Designing a nanobody against a DUF2203 domain-containing protein

The starting design was a 124-residue nanobody with no settled way of sitting on its target, a DUF2203 domain-containing protein from the FCB group of bacteria. Every structure and binding outcome here came from computation, and none was measured.

The target sequence, possibly one domain of the protein: MKYLHEKHFTIEEAKSLVEQIKPLVARMIELKRILDLKGYDIYQHRYFTGSPNGEKNYPPEVEELVGLIEEIENMGVLVKGIEQGLIDFPHIRQNGQEVYLCWMYGESSINYWHTISEGFMGRKPIEEI

The starting nanobody: QVQLVESGGGLVQAGDSLRLACAASGIAFKLVAIGWFRQAPGKEREYIARIGAVNGKTYYADSVKGRYTISRDNAKNTAYLQMNSLKPEDTANYYCAAAPFSAVGSAEADYDYWGQGTQVTVSS

Predicted complex (target, then binder):
């Protein structure tokens, strides 16, 4: 396989999907906030509070959050930042390069892209794609 | 406290099957995605397969697609890698890894926890 991802989006497909996933991403951000208020560390607490066999003793919001992330990613996108609502969309440029179209919750549309290696910090305006 | 322990490796002949297991402890197993990687001598570690936490969706690298099957048994906190039609080029140390959230990724950086590996040697 020549690319990392099987699914790739055109810019217009990504813009359309942003509108569909906004409520899911909003809920994802809210769930993270709820867990923070409950003092539950989703990154550390998961492995410190697991019982022998690891099946209980987490707030129900954790399971909802995991399922929501999987729902979003099942559409072929990547959740890169839970708190920020940062979503990457695999895309193939006209020159054949695989990149990510990038959207963060609160941004009006797909206005940025970046190389896979550079990530969010290397975001470029969509006009340069 | 988090431990992933691989088992089921060994020496087999080309064409044989093996099933690897990855037993997890100290982690909420049903909330983590499990991946398998392998490293042949002198090579970089290579992504093989992944299974999602809640949705159970599976992904495979092209090199093993159709021959390997990843699965999980959440009641036993264990993931499995069924390897069929083994070839000498499948000889490697096999690692399981866990990500605390489902991620669509084949990179080592996507995984927070790693096992020690189990050796699979396929003789010609």

Positions were numbered sequentially along each chain, without an antibody numbering scheme. Every swap was in the binder, and each candidate was built on the running best.

1. The binder bearing L to E at position 31 and S to Y at position 102 was predicted to engage the target less tightly than the starting design. These swaps put a charge in CDR1 and an aromatic ring in CDR3. Neither design had a reliable pose, so contacts could not explain the drop.

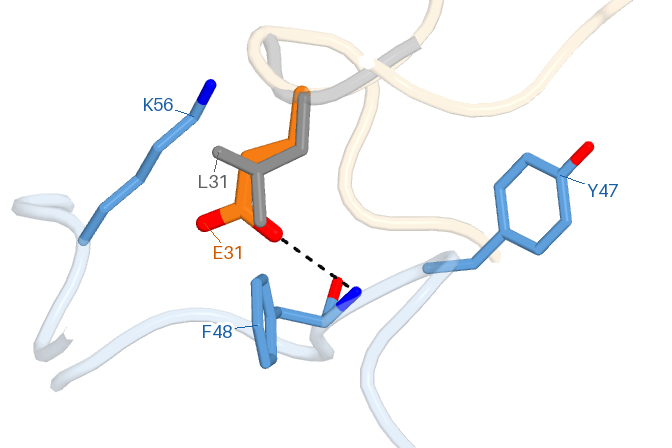
L to E at position 31 near target Y47, F48 and K56, with the old binder laid onto the new pose, the old side chain gray, the new one orange and target residues blue. Dashes in these pictures mark polar contacts in a single prediction; the description keeps to bonds found in a majority of the models.

2. Once F to Y at position 29 was in the sequence, computed affinity was lower. The swap added only a hydroxyl to a CDR1 ring, and with the pose still uncertain, the cause stayed unknown.

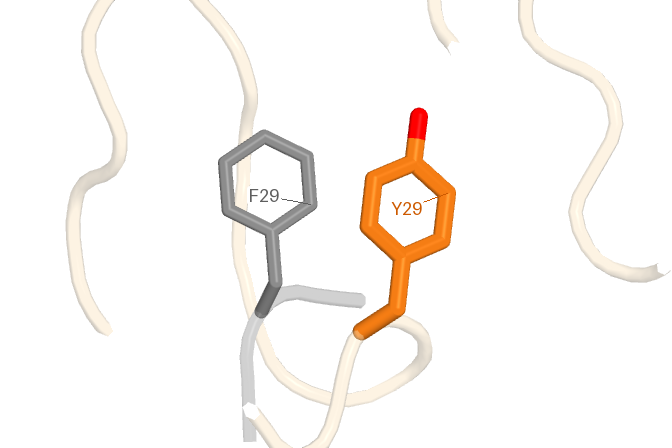
F to Y at position 29, with no target residue close enough to draw.

3. A to H at position 53 and F to I at position 101 made for a looser binder in the model. CDR2 gained bulk and CDR3 lost a ring, but again there were no dependable contacts to interpret.

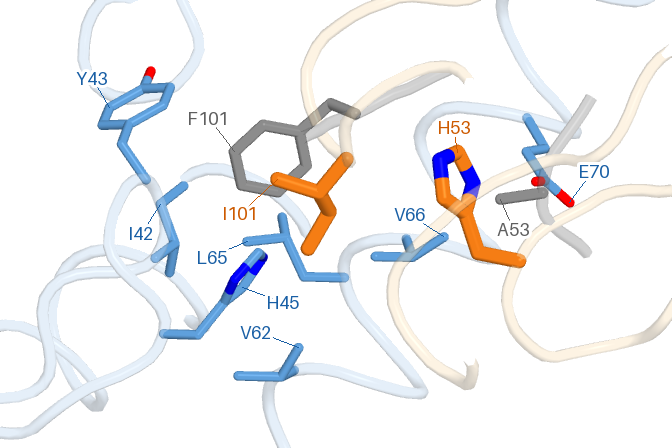
A to H at position 53 and F to I at position 101, with target I42, Y43, H45, V62, L65, V66 and E70.

4. P to F at position 100 seemed to help predicted binding. A credible pose appeared, with the new CDR3 ring against H45 in a target loop. The ring may have supplied useful packing, or removing proline may have freed the backbone. This candidate became the running best.

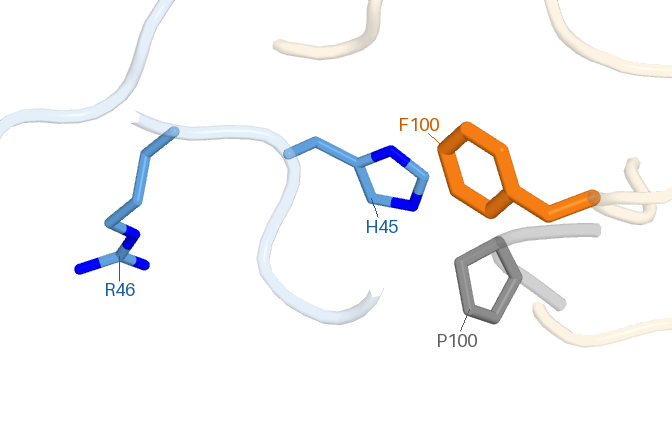
P to F at position 100, with target H45 and R46.

5. With N to S at position 55, F to P at position 100 and V to F at position 104, modelled affinity was similar to that of the running best. The binder's S55 kept the backbone hydrogen bond to target E70 and traded packing for another hydrogen bond there. Position 104 still lay against target E73, while the restored proline only grazed target I42, Y43, H45 and V66. The pose shifted, bringing binder K57 against target N74. Other changes may have offset the lost ring, but nothing was carried forward.

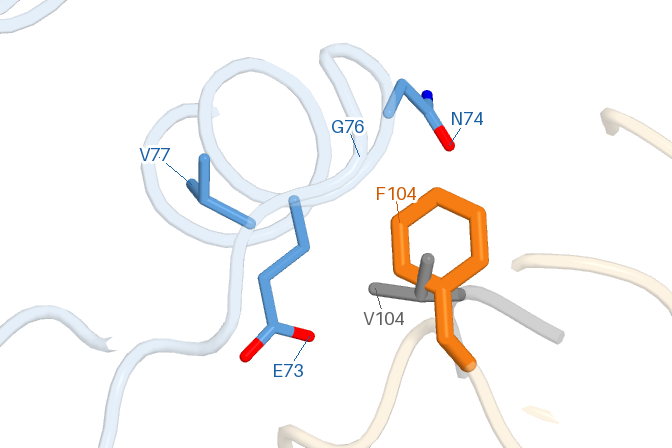
V to F at position 104, with target E73, N74, G76 and V77.

6. The candidate carrying L to E at position 31 and V to I at position 54 was predicted to hold the target less tightly than the running best. The binder's L31 had packed against target Y58, V62, E63 and V66. Its V54 had rested on target V66 and G67, with a backbone hydrogen bond to E70. Now no reliable pose remained. Glutamate plausibly suited that oily patch and its acidic neighbour poorly, though the larger isoleucine could also have crowded the helix.

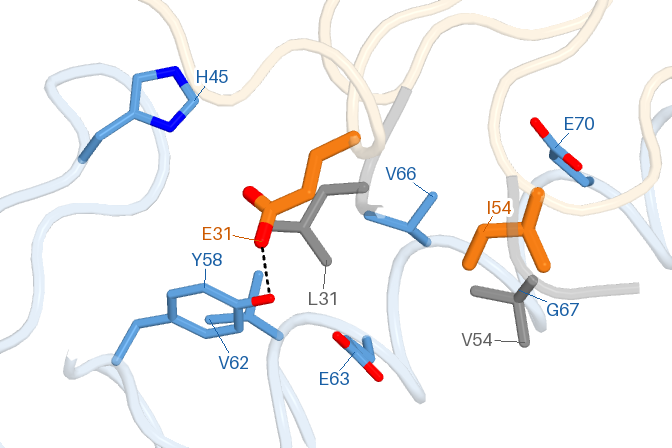
L to E at position 31 and V to I at position 54, with target H45, Y58, V62, E63, V66, G67 and E70.

7. After G to K at position 52, expected affinity was essentially unchanged. The CDR2 glycine had hardly reached target E70, whereas lysine packed against it and formed a salt bridge with target E73. Binder A28 also met target Y58. The cost of ordering a flexible, water-loving side chain may have cancelled these gains, and the swap was set aside.

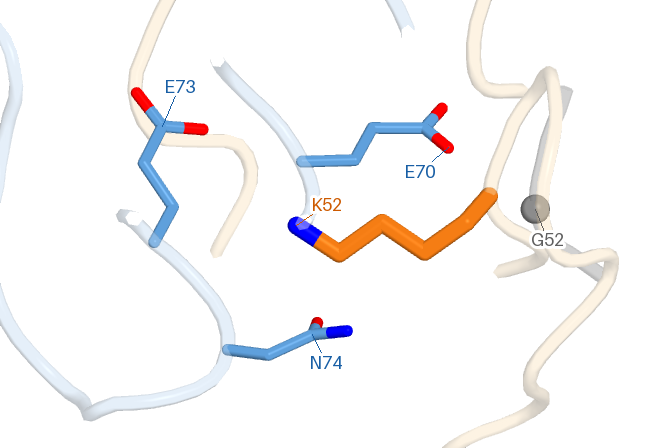
G to K at position 52, with target E70, E73 and N74.

8. N to S at position 55 and K to R at position 57 produced a tighter binder in the prediction. Serine kept the packing and backbone hydrogen bond to target E70 and added a further hydrogen bond. Arginine lay against target N74, which lysine had only brushed, and binder A28 picked up target Y58. CDR2 apparently fitted the polar face of the helix better, though neither swap was tested alone. Both entered the running best.

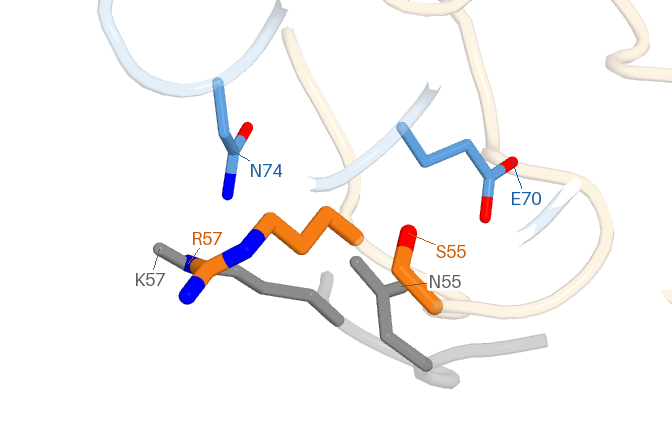
N to S at position 55 and K to R at position 57, with target E70 and N74.

9. G to R at position 52, A to S at position 103 and V to P at position 104 seemed to hurt computed binding. Arginine packed on target E70, and serine kept alanine's backbone hydrogen bond to target E73 while adding packing. Binder R57 gained a hydrogen bond to target N74, and binder F101 reached target V62. But proline, which lacks a backbone NH, lost valine's hydrogen bond and packing at E73 and found no steady replacement. That loss may have outweighed the gains.

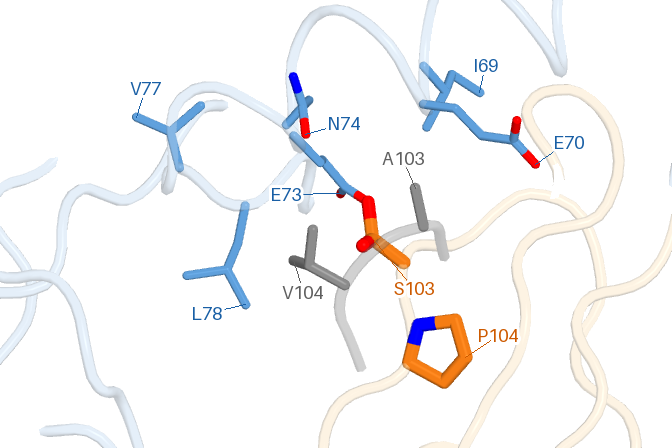
A to S at position 103 and V to P at position 104, with target I69, E70, E73, N74, V77 and L78.

10. For R to S at position 57, F to I at position 101 and V to Y at position 104, predicted affinity was lower than for the running best. Serine hydrogen-bonded to target N74 where arginine had packed, and tyrosine preserved valine's contacts with target E73. The clearest loss was at binder position 101. Phenylalanine had spanned a hydrophobic patch of target I42, L65, V66, I69 and I82, while isoleucine reached only I69 and I82. That suggested the patch needed a large side chain.

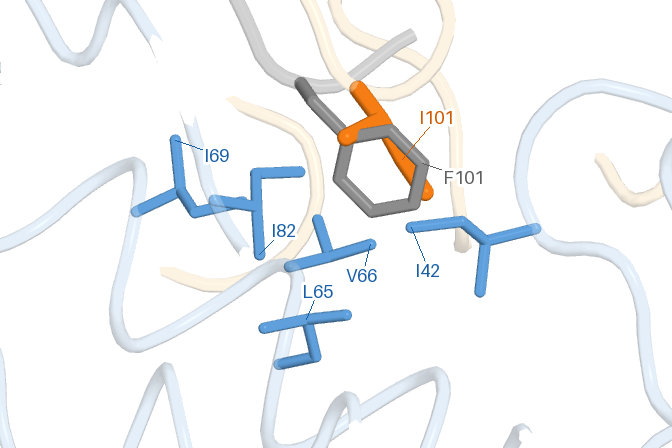
F to I at position 101, with target I42, L65, V66, I69 and I82.

11. The binder with G to R at position 52 and V to P at position 104 engaged the target less tightly in the model than the running best did. As in candidate 9, arginine met target E70, binder F101 gained target V62, and proline lost hold of target E73. The serine at 103 was therefore not needed for a decline, but the remaining swaps could not be separated.

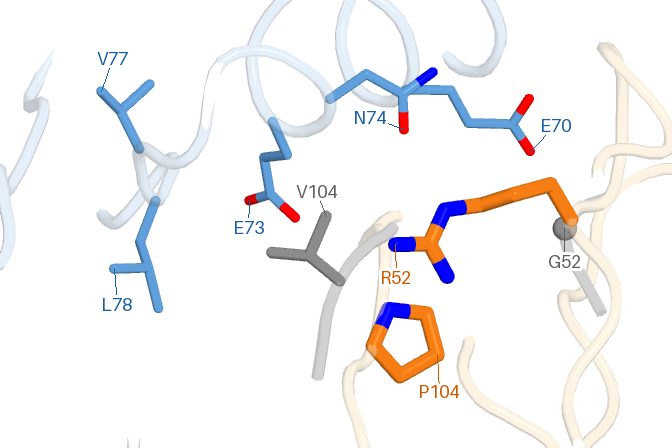
G to R at position 52 and V to P at position 104, with target E70, E73, N74, V77 and L78.

12. Once A to N at position 28 was in place, predicted affinity was far lower. The CDR1 alanine had nestled against target E55 and Y58, and with asparagine the pose became unreliable. A larger, polar side chain probably fitted badly in that spot.

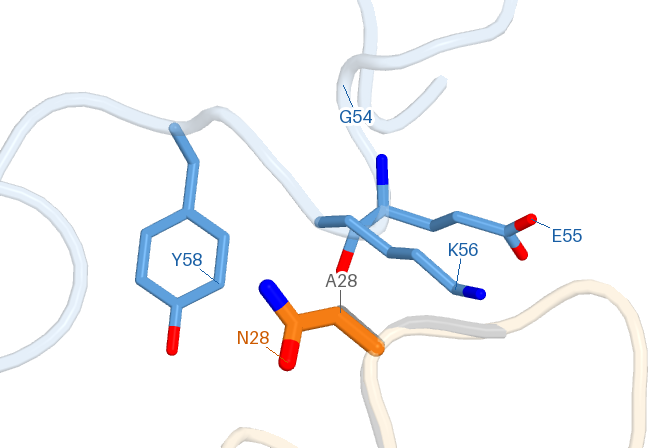
A to N at position 28, with the variant laid onto the earlier design's pose and target G54, E55, K56 and Y58 drawn.

13. A to N at position 28 with S to L at position 106 gave a binder expected to be looser than the running best. In a shifted pose, asparagine touched target H45 and Y58, and leucine packed on target L4, which serine had only skimmed. Binder D62 formed a salt bridge with target K2, and binder F100 and V104 gained target Y43 and L78, respectively. However, binder L31 lost target E63, V54 lost target G67, and A53 lost its backbone hydrogen bond to target E70. Leucine apparently softened the damage from asparagine, but the grip on the helix had loosened.

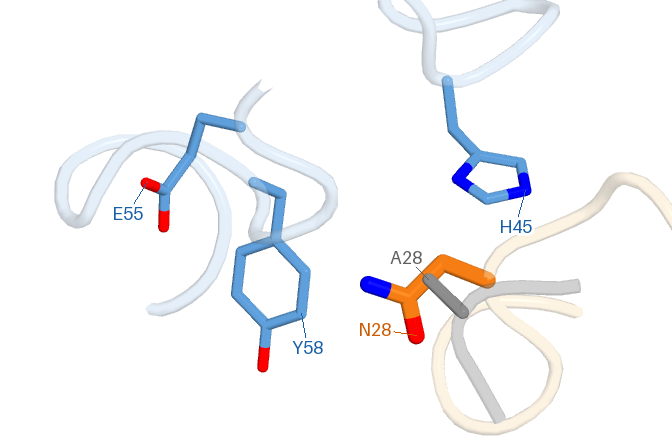
A to N at position 28, with target H45, E55 and Y58.

14. L to I at position 31 and V to R at position 104 seemed not to matter for modelled binding. Isoleucine stayed on target Y58 and V62, exchanging E63 for H45. Arginine kept valine's contacts with target E73, added a hydrogen bond to that residue's backbone and reached target G76. Both positions appeared to have some latitude, and neither swap was kept.

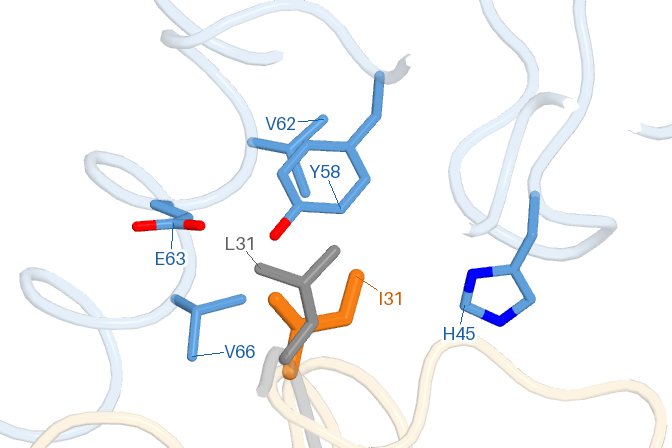
L to I at position 31, with target H45, Y58, V62, E63 and V66.

15. With A to R at position 103, V to P at position 104 and A to L at position 107, computed affinity was higher than that of the running best. Arginine retained the backbone hydrogen bond to target E73. Proline again gave up E73, but this time it packed on L78 in a target strand. Leucine reached target L4, where alanine had made no lasting contact. Proline's value thus seemed to depend on its neighbours, with new hydrophobic packing perhaps repaying the lost bond. All three swaps joined the running best.

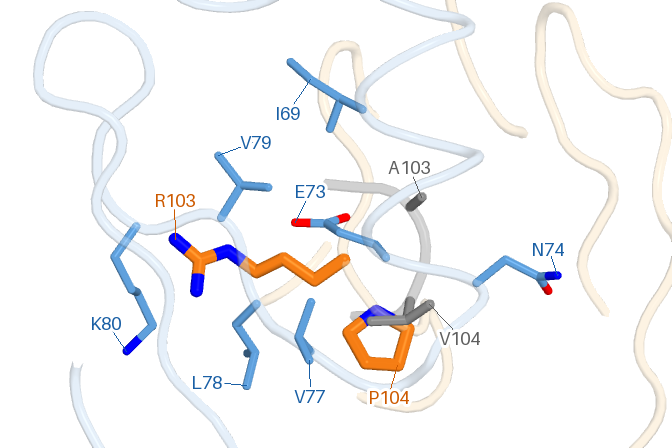
A to R at position 103 and V to P at position 104, with target I69, E73, N74, V77, L78, V79 and K80.

16. The binder bearing G to K at position 52 and F to L at position 100 was predicted to engage the target more tightly than the running best. Lysine packed on target E70, which glycine had scarcely touched. Leucine kept the packing on target H45, added target Y43 and made a backbone hydrogen bond to H45, perhaps because it let the loops sit closer. Lysine alone had been neutral in an earlier background, which hinted at leucine without proving it. Both swaps were kept.

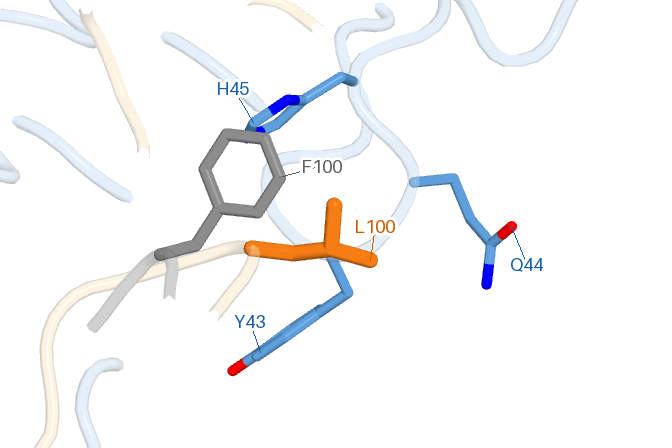
F to L at position 100, with target Y43, Q44 and H45.

Candidate 16 was the best overall, predicted to bind far better than the start, with moderate confidence in its interface. It carried K52, S55, R57, L100, R103, P104 and L107.

The final sequence: QVQLVESGGGLVQAGDSLRLACAASGIAFKLVAIGWFRQAPGKEREYIARIKAVSGRTYYADSVKGRYTISRDNAKNTAYLQMNSLKPEDTANYYCAAALFSRPGSLEADYDYWGQGTQVTVSS

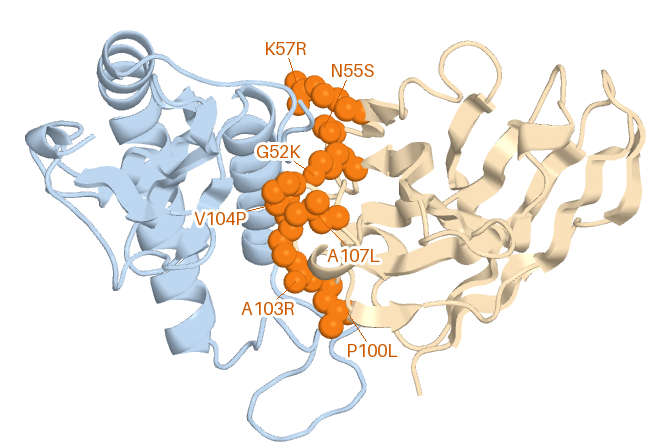
The whole final complex, with the target pale blue, the binder pale orange and side chains that differ from the start as orange spheres.

The predictions favored a binder that covered the target helix from V62 to N74 and the loops beside it. In CDR1, that meant a small A28 against target E55 and Y58, and an aliphatic residue at 31 against Y58 and V62. The binder's K30, never varied, formed a salt bridge with target E63.

In CDR2, the models favored backbone hydrogen bonds from positions 53 to 55 to target E70, supported by a small hydroxyl side chain at 55 and lysine packing from 52. Binder V54 covered target V66 and G67, while binder R57 and Y59 met target N74. CDR3 supplied mostly hydrophobic contacts: L100 on target Y43 and H45, F101 on target Y43 and I82, and P104 on target L78, with S102 resting on target I69.

The clearest thing to avoid was asparagine at binder position 28. Glutamate at 31, arginine at 52 and isoleucine at 101 were also disfavored in the predictions, though only ever tested alongside other swaps. Proline at 104 was favored only in company with R103 and L107, where it found a hydrophobic partner.